An arginine on a loop of the target, an anti-sigma factor antagonist from the Terrabacteria group, stands beside a largely hydrophobic patch of helices. The binder modelled against this site is an antibody Fv. All structures and binding outcomes here are computed predictions, not measurements.

Target sequence: MDAFSEGTFRKLVSIYIEQGPKHIILDLSQIDFVDSSGLGALVQLVKKAKQSDGTLQIVSNPRVTQTVKLVRLEKFLSLRPSVEDAIENIKNP

Starting design: VH: EVQLVQSGAEVKKPGASVKVSCKASGYTFTTYNMHWVRQAPGQGLEWIGYIMLMIDKPTYRRKFQGRVTMTADTSTSTVYMELSSLRSEDTAVYYCAREQLYTRSFAYWGQGTLVTVSS VL: DVQVTQSPSSLSASVGDRVTITCRSSQSLRDDDLGDFLSWYLHKPGKAPQLLIYEASNRASGVPDRFSGSGSGTDFTLTISSLQPEDFATYYCQQYLDDDFTFGQGTKVEIK

Folding the sequences together gives this model.
């Protein structure tokens, strides 16, 4: 069972940078669940991206999406169905 | 161990404000949402609202919108609820309650703070 | 907004009795993936409320087996299989479907 926690997110981060703001794609599609440290890390990453006028795009799956909805972070986090959709959302918000 | 310790009883006149504190210990403060619930004499439990500490976002029941403010101080692990324009109907015991992650249930409660509003 | 109504408002029972309290919601509390968004609490004067049941049927940690929850959708039941002296209290259901955490009006259980 793959878990997302603070320690693991650093290995899953993809950075989509052209000139200007950083847009981070975090691919959680293969993650089974997100624990409390993982939720904290996601929030901090969103705040960090916003400080530089960038975004965090999270590629999710049904289980991770349900977890995020249970904790009511779905409007704060940008959950996407695929990397391709995340890139499209960065280009055409 | 998880503990929620509330400030002491308050006596207020109509039209005043009251600010009740809830100091948390035994867990990572910002991970969990904090709710406020009250019980007036002879009445049932009444939910007031909550604050999402991860993102510092309060949500208030419509009845209290405009009169209640919920804030937090992460340096002291303390949540505050301020209720303004007090009326005699606001006389109640006020509880803070921590929402469990993933279940939306309130397993941990403060001891309660009696607020009395009288002429 | 979601309304939850308990029945009865009060009851008297003897130690050892089976007690049943119902909670009805004005709209379904069922999510096909996440279950039913309903909890039960016990509240005694001078004490903080105590969580008994979450997600309609899951007993909270440390809650005796005599407490059980059942139902789905709009109709829910709390059952105490054999009432004990420490069980006289007021019981509340609570819905938490959205950002609205509404309590029922309460059911007072008195020991004869």
């Amino acid at each position: 069972m793959d878990a997302f926690s603070e320690g693991t997110f650093r290995k899953l981060v993809s950075i989509y940078i052209e000139q200007g703001p950083k847009h981070i794609i975090l691919d959680l599609s293969q993650i089974d669940f997100v624990d409390s440290s993982g939720l904290g890390a996601l929030v901090q990453l969103v705040k960090k991206a916003k400080q530089s006028d960038g975004t965090l795009q999270i590629v999710s799956n049904p289980r991770v999406t349900q977890t995020v909805k249970l904790v009511r972070l779905e409007k704060f986090l940008s959950l996407r169905p695929s990397v391709e959709d995340a890139i499209e959302n960065i280009k055409n918000p | 161990e998880v503990q929620l310790v509330q400030s002491g009883a308050e006596v207020k006149k109509p039209g005043a404000s009251v600010k009740v504190s809830c100091k948390a210990s035994g867990y990572t403060f910002t991970t969990y949402n904090m709710h406020w619930v009250r019980q007036a004499p002879g009445q049932g439990l009444e939910w007031i609202g909550y604050i999402m500490l991860m993102i510092d976002k309060p949500t208030y029941r419509r009845k209290f919108q405009g009169r209640v403010t919920m804030t937090a101080d992460t340096s002291t692990s303390t949540v505050y609820m301020e209720l303004s324009s007090l009326r005699s109907e606001d006389t109640a015991v006020y509880y803070c309650a921590r929402e469990q992650l993933y279940t939306r249930s309130f397993a941990y409660w403060g001891q309660g703070t009696l607020v009395t509003v009288s002429s | 907004d979601v309304q939850v109504t308990q029945s009865p408002s009060s009851l008297s029972a003897s130690v050892g009795d089976r007690v049943t309290i119902t909670c009805r919601s004005s709209q379904s509390l069922r999510d096909d993936d996440l279950g039913d968004f309903l909890s039960w609490y016990l509240h005694k004067p001078g004490k903080a409320p105590q969580l008994l049941i979450y997600e309609a049927s899951n007993r909270a940690s440390g809650v005796p087996d005599r407490f059980s929850g059942s139902g789905s959708g709009t109709d829910f039941t709390l059952t105490i299989s054999s009432l004990q002296p420490e069980d006289f209290a007021t019981y509340y259901c609570q819905q938490y479907l959205d950002d609205d955490f509404t309590f029922g009006q309460g059911t007072k259980v008195e020991i004869k």

Binder residues carry VH or VL and are numbered sequentially along each chain; unprefixed residues are the target's. At the start, the arginine, R72, forms salt bridges with VH E99 and VL D99, hydrogen-bonds to VH Y50 and lies against VH M52 and VH R104. VH M54 and VH I55 cover L39, V43, L73 and F76, while VH L101 and VH Y102 meet L39 and V71. The best design so far is called the parent.

## Round 1: VH P58E

VH P58E appears to improve predicted binding. Neither proline nor glutamate at this CDR-H2 position keeps a steady hold on the target, so the contacts do not explain the gain. The substitution is carried forward.

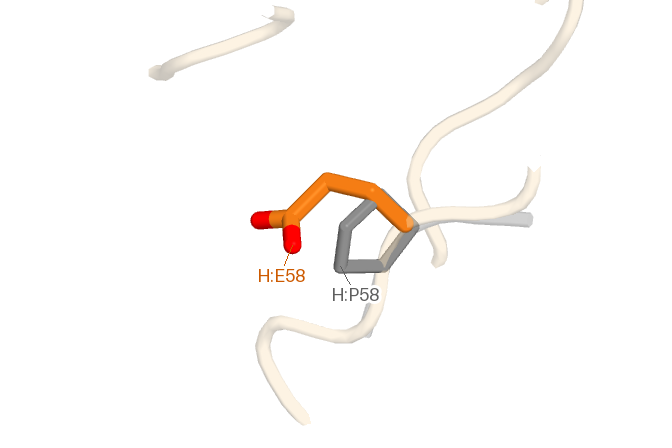
VH P58E, with the old side chain gray and the new one orange; target residues are blue in close-ups, but none is near enough to draw here. In every panel, a dashed line is a polar contact in that particular model; the discussion ignores those that don't recur across predictions.

## Round 2: VL D99R

The VL D99R variant is one to drop, with far worse predicted binding. In the parent, this CDR-L3 aspartate forms a salt bridge with R72; the variant cannot be placed on the target reliably. Reversing the charge probably turns an attraction into a repulsion, and adds bulk where several side chains already converge.

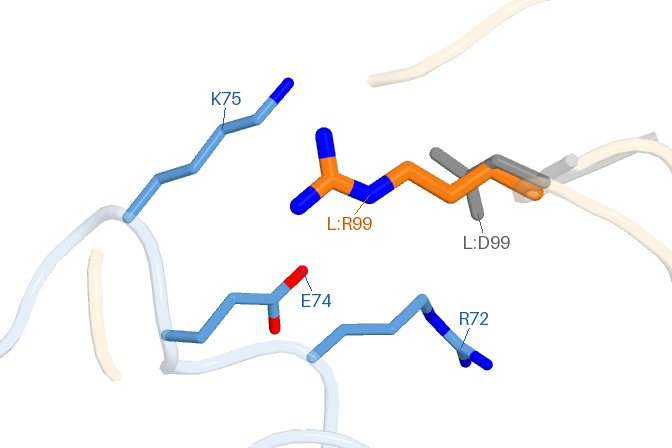
VL D99R laid onto the parent's pose, with target R72, E74 and K75.

## Round 3: VH T31G

Should VH T31G be made, recognition of the target is expected to deteriorate sharply. The CDR-H1 threonine only grazes S36, yet glycine leaves the binding mode uncertain. So light a contact hardly explains the loss. Glycine may instead loosen the loop by allowing more backbone conformations. Threonine stays.

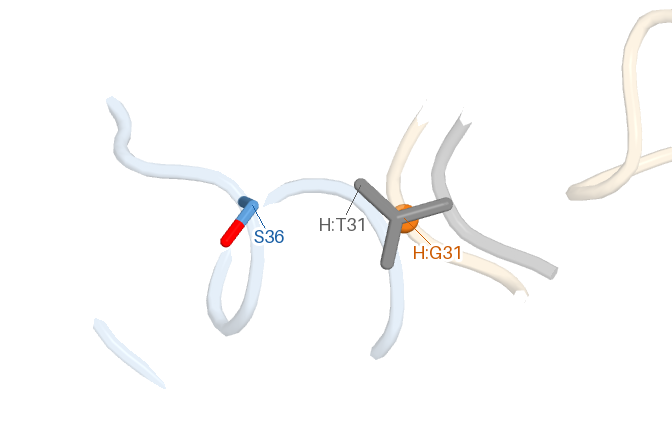
VH T31G beside target S36.

## Round 4: VH R104D

Relative to the parent, VH R104D is predicted to be highly detrimental to binding. The CDR-H3 arginine hydrogen-bonds to the backbone of K69 and L70 and rests against R72 despite their like charges. Aspartate might seem a natural partner for R72, but it yields no trustworthy complex. It is short and cannot donate hydrogen bonds, so it may leave a negative charge facing the backbone carbonyls. The parent stands.

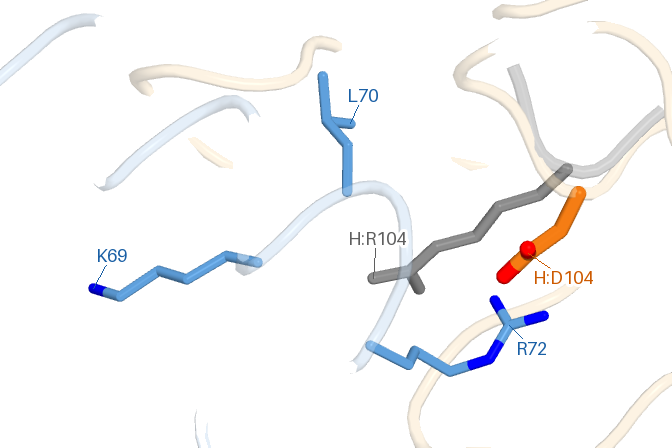
VH R104D laid onto the parent's pose, with target K69, L70 and R72.

## Round 5: VH Y102R

If we introduce VH Y102R, we expect much looser binding. This CDR-H3 tyrosine sits against L39, T67 and V71 and hydrogen-bonds to the V34 backbone. With arginine, no clear docking emerges, plausibly because a flexible, charged side chain is costly to bury on this mostly nonpolar surface. Tyrosine is retained.

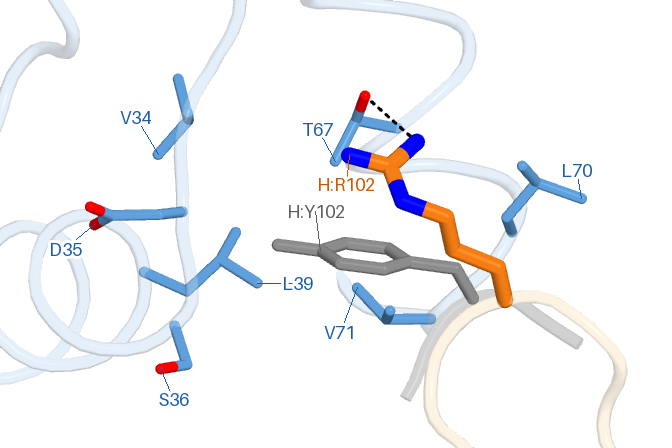
VH Y102R among target residues including V34, L39, T67 and V71.

## Round 6: VH M54I/Y102I and VL D33Y

Under VH M54I/Y102I with VL D33Y, the modelled interface becomes far weaker. In the parent, VH M54 touches L39 and V43 and hydrogen-bonds through its backbone to K47, VH Y102 lies on the nonpolar patch, and VL D33 makes a backbone hydrogen bond to Q66. The variant has no dependable pose and is discarded. Branched isoleucines may fit poorly where longer side chains lay, but no single substitution can be blamed.

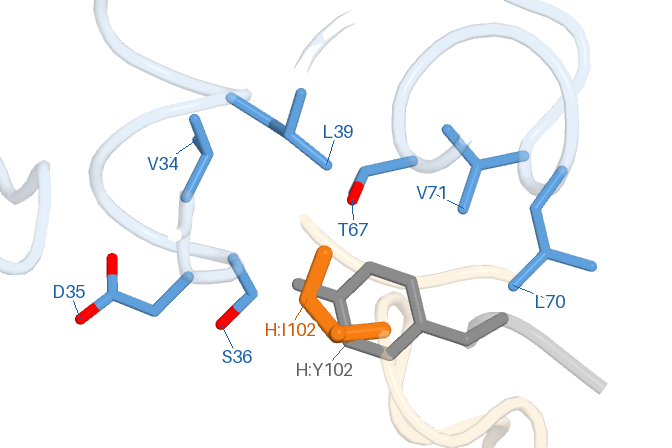
VH Y102I with nearby target residues including V34, L39, T67 and V71.

## Round 7: VH N33R/L101N/R104Y

VH N33R/L101N/R104Y appears to impair predicted binding severely. The parent's VH N33 brushes R72, VH L101 covers S36, L39 and V71, and VH R104 bonds to the target backbone. The new contacts cannot be read with confidence. A positive charge near R72, a polar amide on a nonpolar surface and lost backbone bonds could each contribute. None of the substitutions is kept.

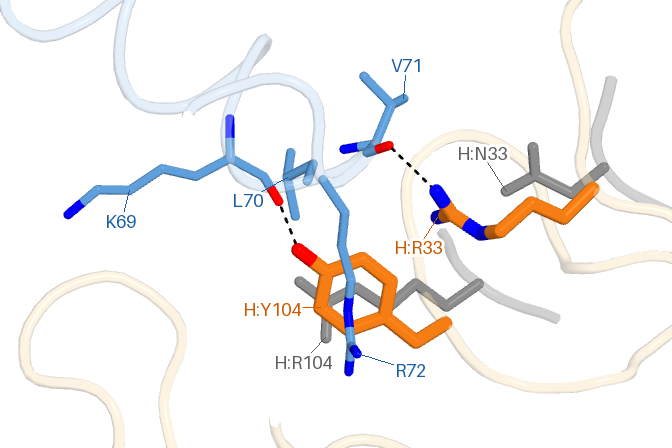
VH N33R/R104Y with target K69, L70, V71 and R72.

## Round 8: VH R104T

The VH R104T variant is dropped, as it is predicted to bind worse. Threonine still leans on R72 and removes the like-charge pairing, but the hydrogen bonds to the K69 and L70 backbone disappear. It is probably too short to reach them, and relief from repulsion does not seem to cover the cost.

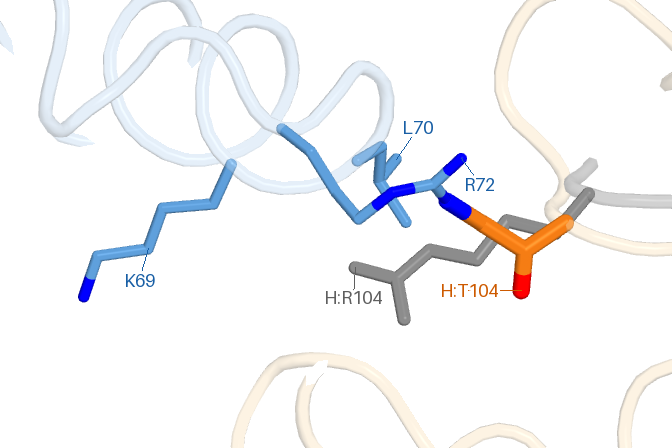
VH R104T with target K69, L70 and R72.

## Round 9: VH R104Q and VL L29I/D100T

Should VH R104Q and VL L29I/D100T be made, recognition is predicted to improve. Glutamine gives up the arginine's backbone bonds but rests on L70 and hydrogen-bonds to R72, so a like-charged neighbour becomes a neutral partner. Elsewhere, VH M52 gains packing against L73, VL L34 against K69 and VL D99 against R72.

Neither substituted VL position contacts the target steadily, before or after. Glutamine offers the most direct explanation, though its effect is not isolated. The whole set enters the parent.

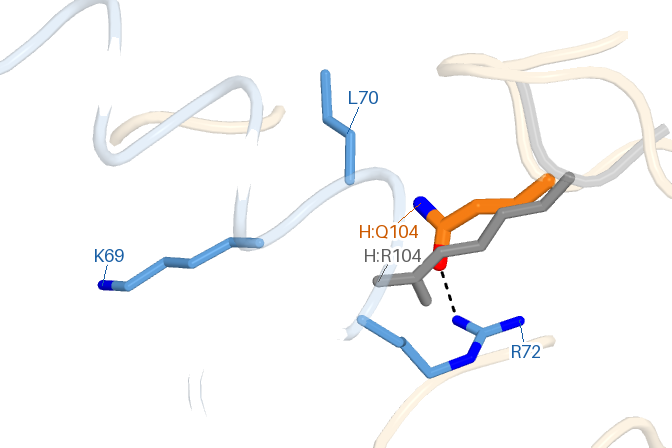
VH R104Q with target K69, L70 and R72.

## Round 10: VH Y102I

VH Y102I is expected to be strongly detrimental to binding, relative to the parent. The tyrosine now touches F33 as well as L39, T67 and V71, and still bonds to the V34 backbone. Isoleucine alone is enough to leave the complex unresolved. Hydrophobicity therefore seems insufficient here: the ring's reach, its flat shape or its hydroxyl probably matters. Tyrosine stays.

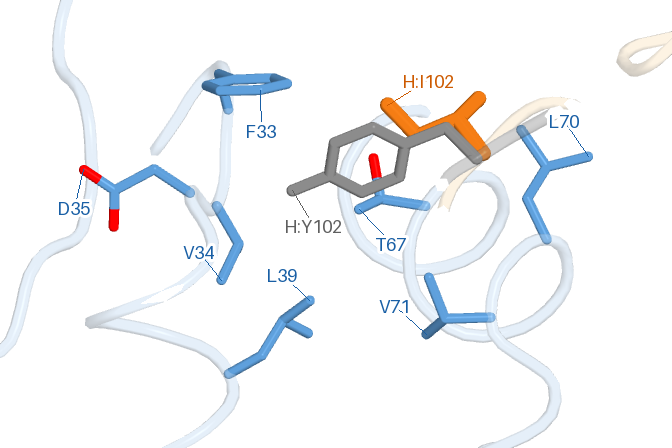
VH Y102I laid onto the parent's pose, with target residues including F33, V34, L39, T67 and V71.

## Round 11: VH Q104D

If we introduce VH Q104D, the prediction is much looser binding. Glutamine's contact with L70 and its hydrogen bond to R72 give way to an unreliable placement. Aspartate has now fared badly in place of both arginine and glutamine, suggesting that reach and compatibility with the nearby backbone matter more than a charge opposite to that of R72. Glutamine remains.

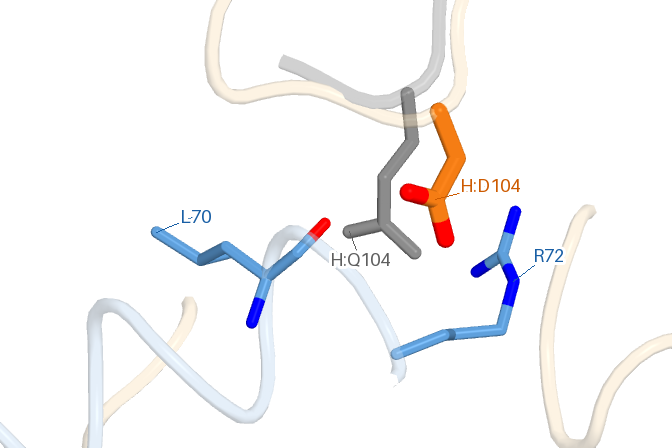
VH Q104D laid onto the parent's pose, with target L70 and R72.

## Round 12: VL A56V

Under VL A56V, the computed interface becomes stronger. Neither side chain at this CDR-L2 position has a lasting target contact, but the interface shifts. VH Y102 and VL F37 settle against L70, and VH Q104 gains a hydrogen bond to its backbone. Packing is lost between VH M52 and L73, VH L101 and S36, and VH Y102 and L39. The larger valine may act indirectly, nudging neighbouring loops toward L70. It is carried forward.

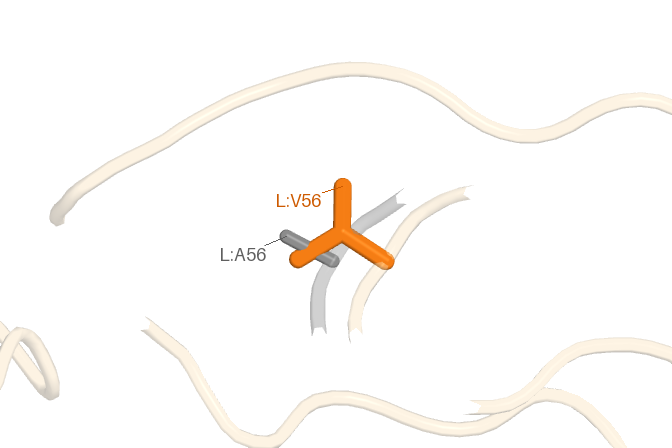
VL A56V, with no target residue near enough to draw.

## Round 13: VH I55W and VL L34S/F37L

VH I55W with VL L34S/F37L appears to impair modelled binding greatly. In the parent, VH I55 fits against V43, L73 and F76, VL L34 against Q66 and L70, and VL F37 against L70. The variant finds no convincing pose. Tryptophan may overfill its space while the smaller CDR-L1 residues uncover L70, but these effects cannot be separated. The parent is unchanged.

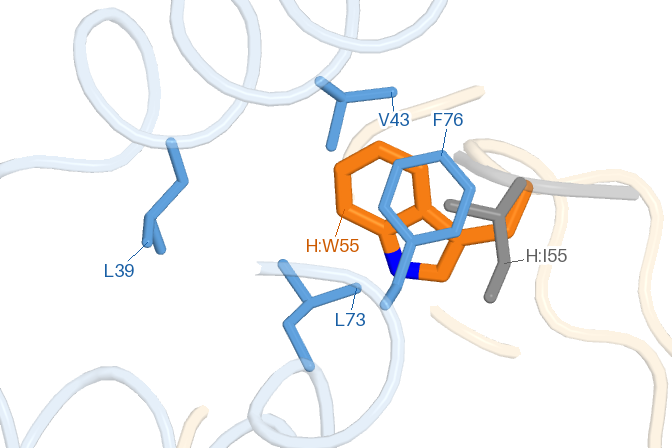
VH I55W laid onto the parent's pose, with target L39, V43, L73 and F76.

## Round 14: VH L101M

The VH L101M variant brings no real gain or loss in predicted binding. By now the leucine only skims S36 and V71. Methionine sits more fully against V71 without evident benefit, which suggests that either nonpolar side chain serves. The parent keeps leucine.

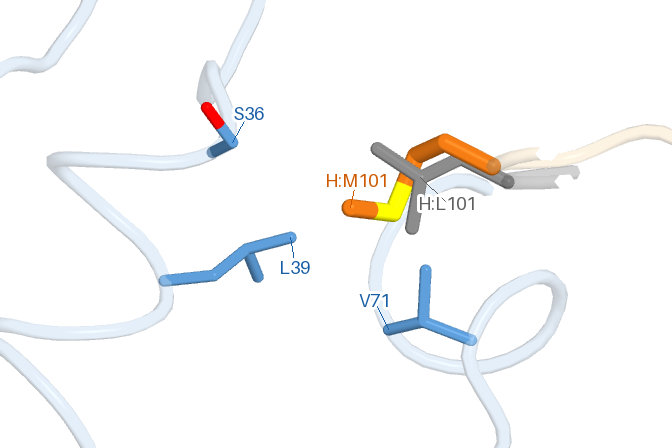
VH L101M with target S36, L39 and V71.

## Round 15: VH N33L

Should VH N33L be made, recognition is expected to deteriorate. Leucine, like asparagine, makes only glancing contact with R72. VH T31 and VH L101 even gain packing against S36, as does VH M52 against L73, so the contacts do not account for the decline. A small polar amide may simply suit the charged surroundings of R72 better. Asparagine is retained.

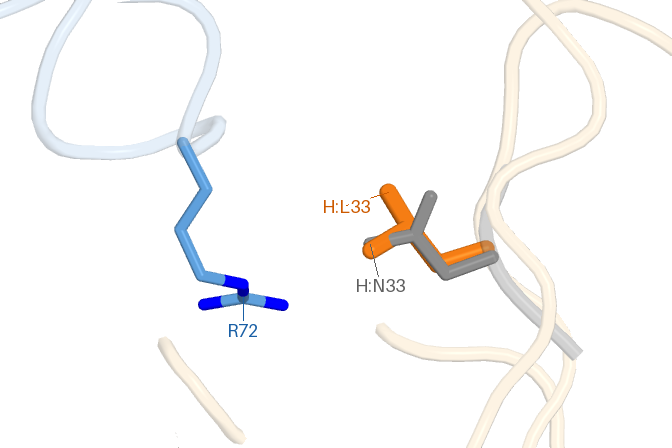
VH N33L beside target R72.

## Round 16: VH T31N/N33T/I55V

Relative to the parent, VH T31N/N33T/I55V is predicted to be detrimental to binding. VH N31 turns a faint touch on S36 into packing and a hydrogen bond to its backbone. VH T33 still brushes R72, and VH V55 still meets V43, L73 and F76.

Elsewhere, VH Y32 gains packing against S36, VH Y50 against R72 and VH M52 against L73, while VL Y96 and VL F101 lose theirs against R72. Losing that aromatic cover may outweigh the additions, though the substitution responsible is unknown. The set is discarded.

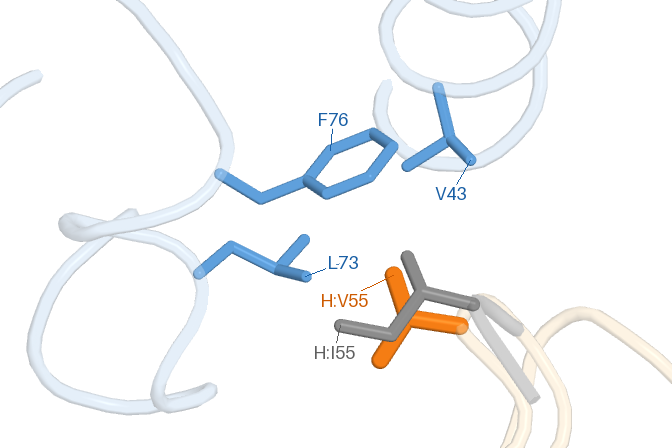
VH I55V with target V43, L73 and F76.

## Round 17: VH Y102W and VL D33N/F101Q

If we introduce VH Y102W with VL D33N/F101Q, we expect far looser binding. The parent has VH Y102 on L70 and V71, VL D33 in a salt bridge with K69, and VL F101 against R72. The variant's placement is too uncertain to interpret. A bulkier ring, a neutralized charge and the loss of an aromatic neighbour for R72 are all possible causes. The parent stands.

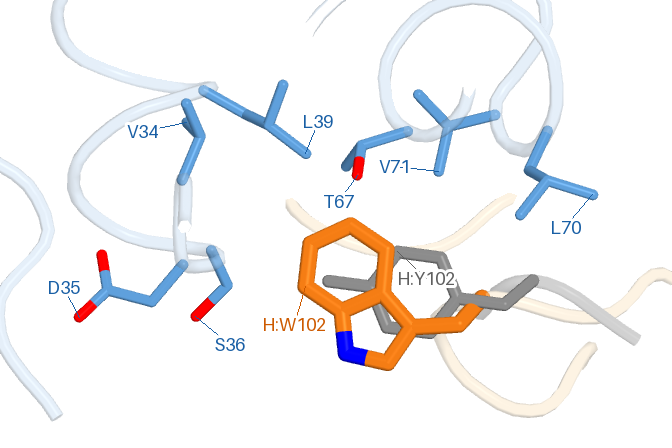
VH Y102W with target residues including L39, T67, L70 and V71.

## The resulting design

The best design is the parent from round 12, carrying VH P58E/R104Q and VL L29I/A56V/D100T. It is predicted to bind far better than the start, and its interface is modelled with confidence.

Final sequence: VH: EVQLVQSGAEVKKPGASVKVSCKASGYTFTTYNMHWVRQAPGQGLEWIGYIMLMIDKETYRRKFQGRVTMTADTSTSTVYMELSSLRSEDTAVYYCAREQLYTQSFAYWGQGTLVTVSS VL: DVQVTQSPSSLSASVGDRVTITCRSSQSIRDDDLGDFLSWYLHKPGKAPQLLIYEVSNRASGVPDRFSGSGSGTDFTLTISSLQPEDFATYYCQQYLDDTFTFGQGTKVEIK

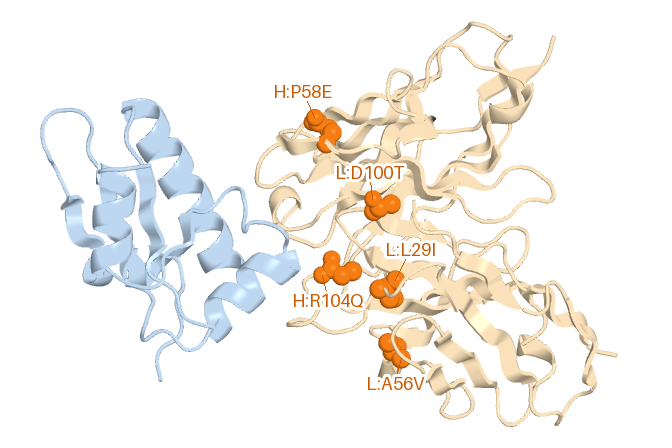
The whole final complex, with the target pale blue, the binder pale orange and side chains that differ from the start as orange spheres.

The predictions favor a binder that surrounds R72: carboxylates at VH E99 and VL D99, neutral hydrogen-bond partners at VH Y50 and VH Q104, and packing from VH M52, VL Y96 and VL F101. Glutamine seems to suit VH 104 because it can bond to both R72 and the L70 backbone. Nearby, an acidic VL D33 pairs with K69.

The nonpolar surface is best served by tyrosine at VH 102 against L70 and V71, with VL L34 and VL F37 also covering L70, and by medium-sized hydrophobic side chains at VH M54 and VH I55 across L39, V43, L73 and F76. VH 101 accepts leucine or methionine. Away from direct contact, VH E58 and VL V56 each improve predicted binding.

The predictions disfavor arginine at VL 99, aspartate or threonine at VH 104, arginine or isoleucine at VH 102, glycine at VH 31 and leucine at VH 33. They also suggest caution about gaining contacts at the rim of the site if the aromatic cover around R72 is lost in exchange.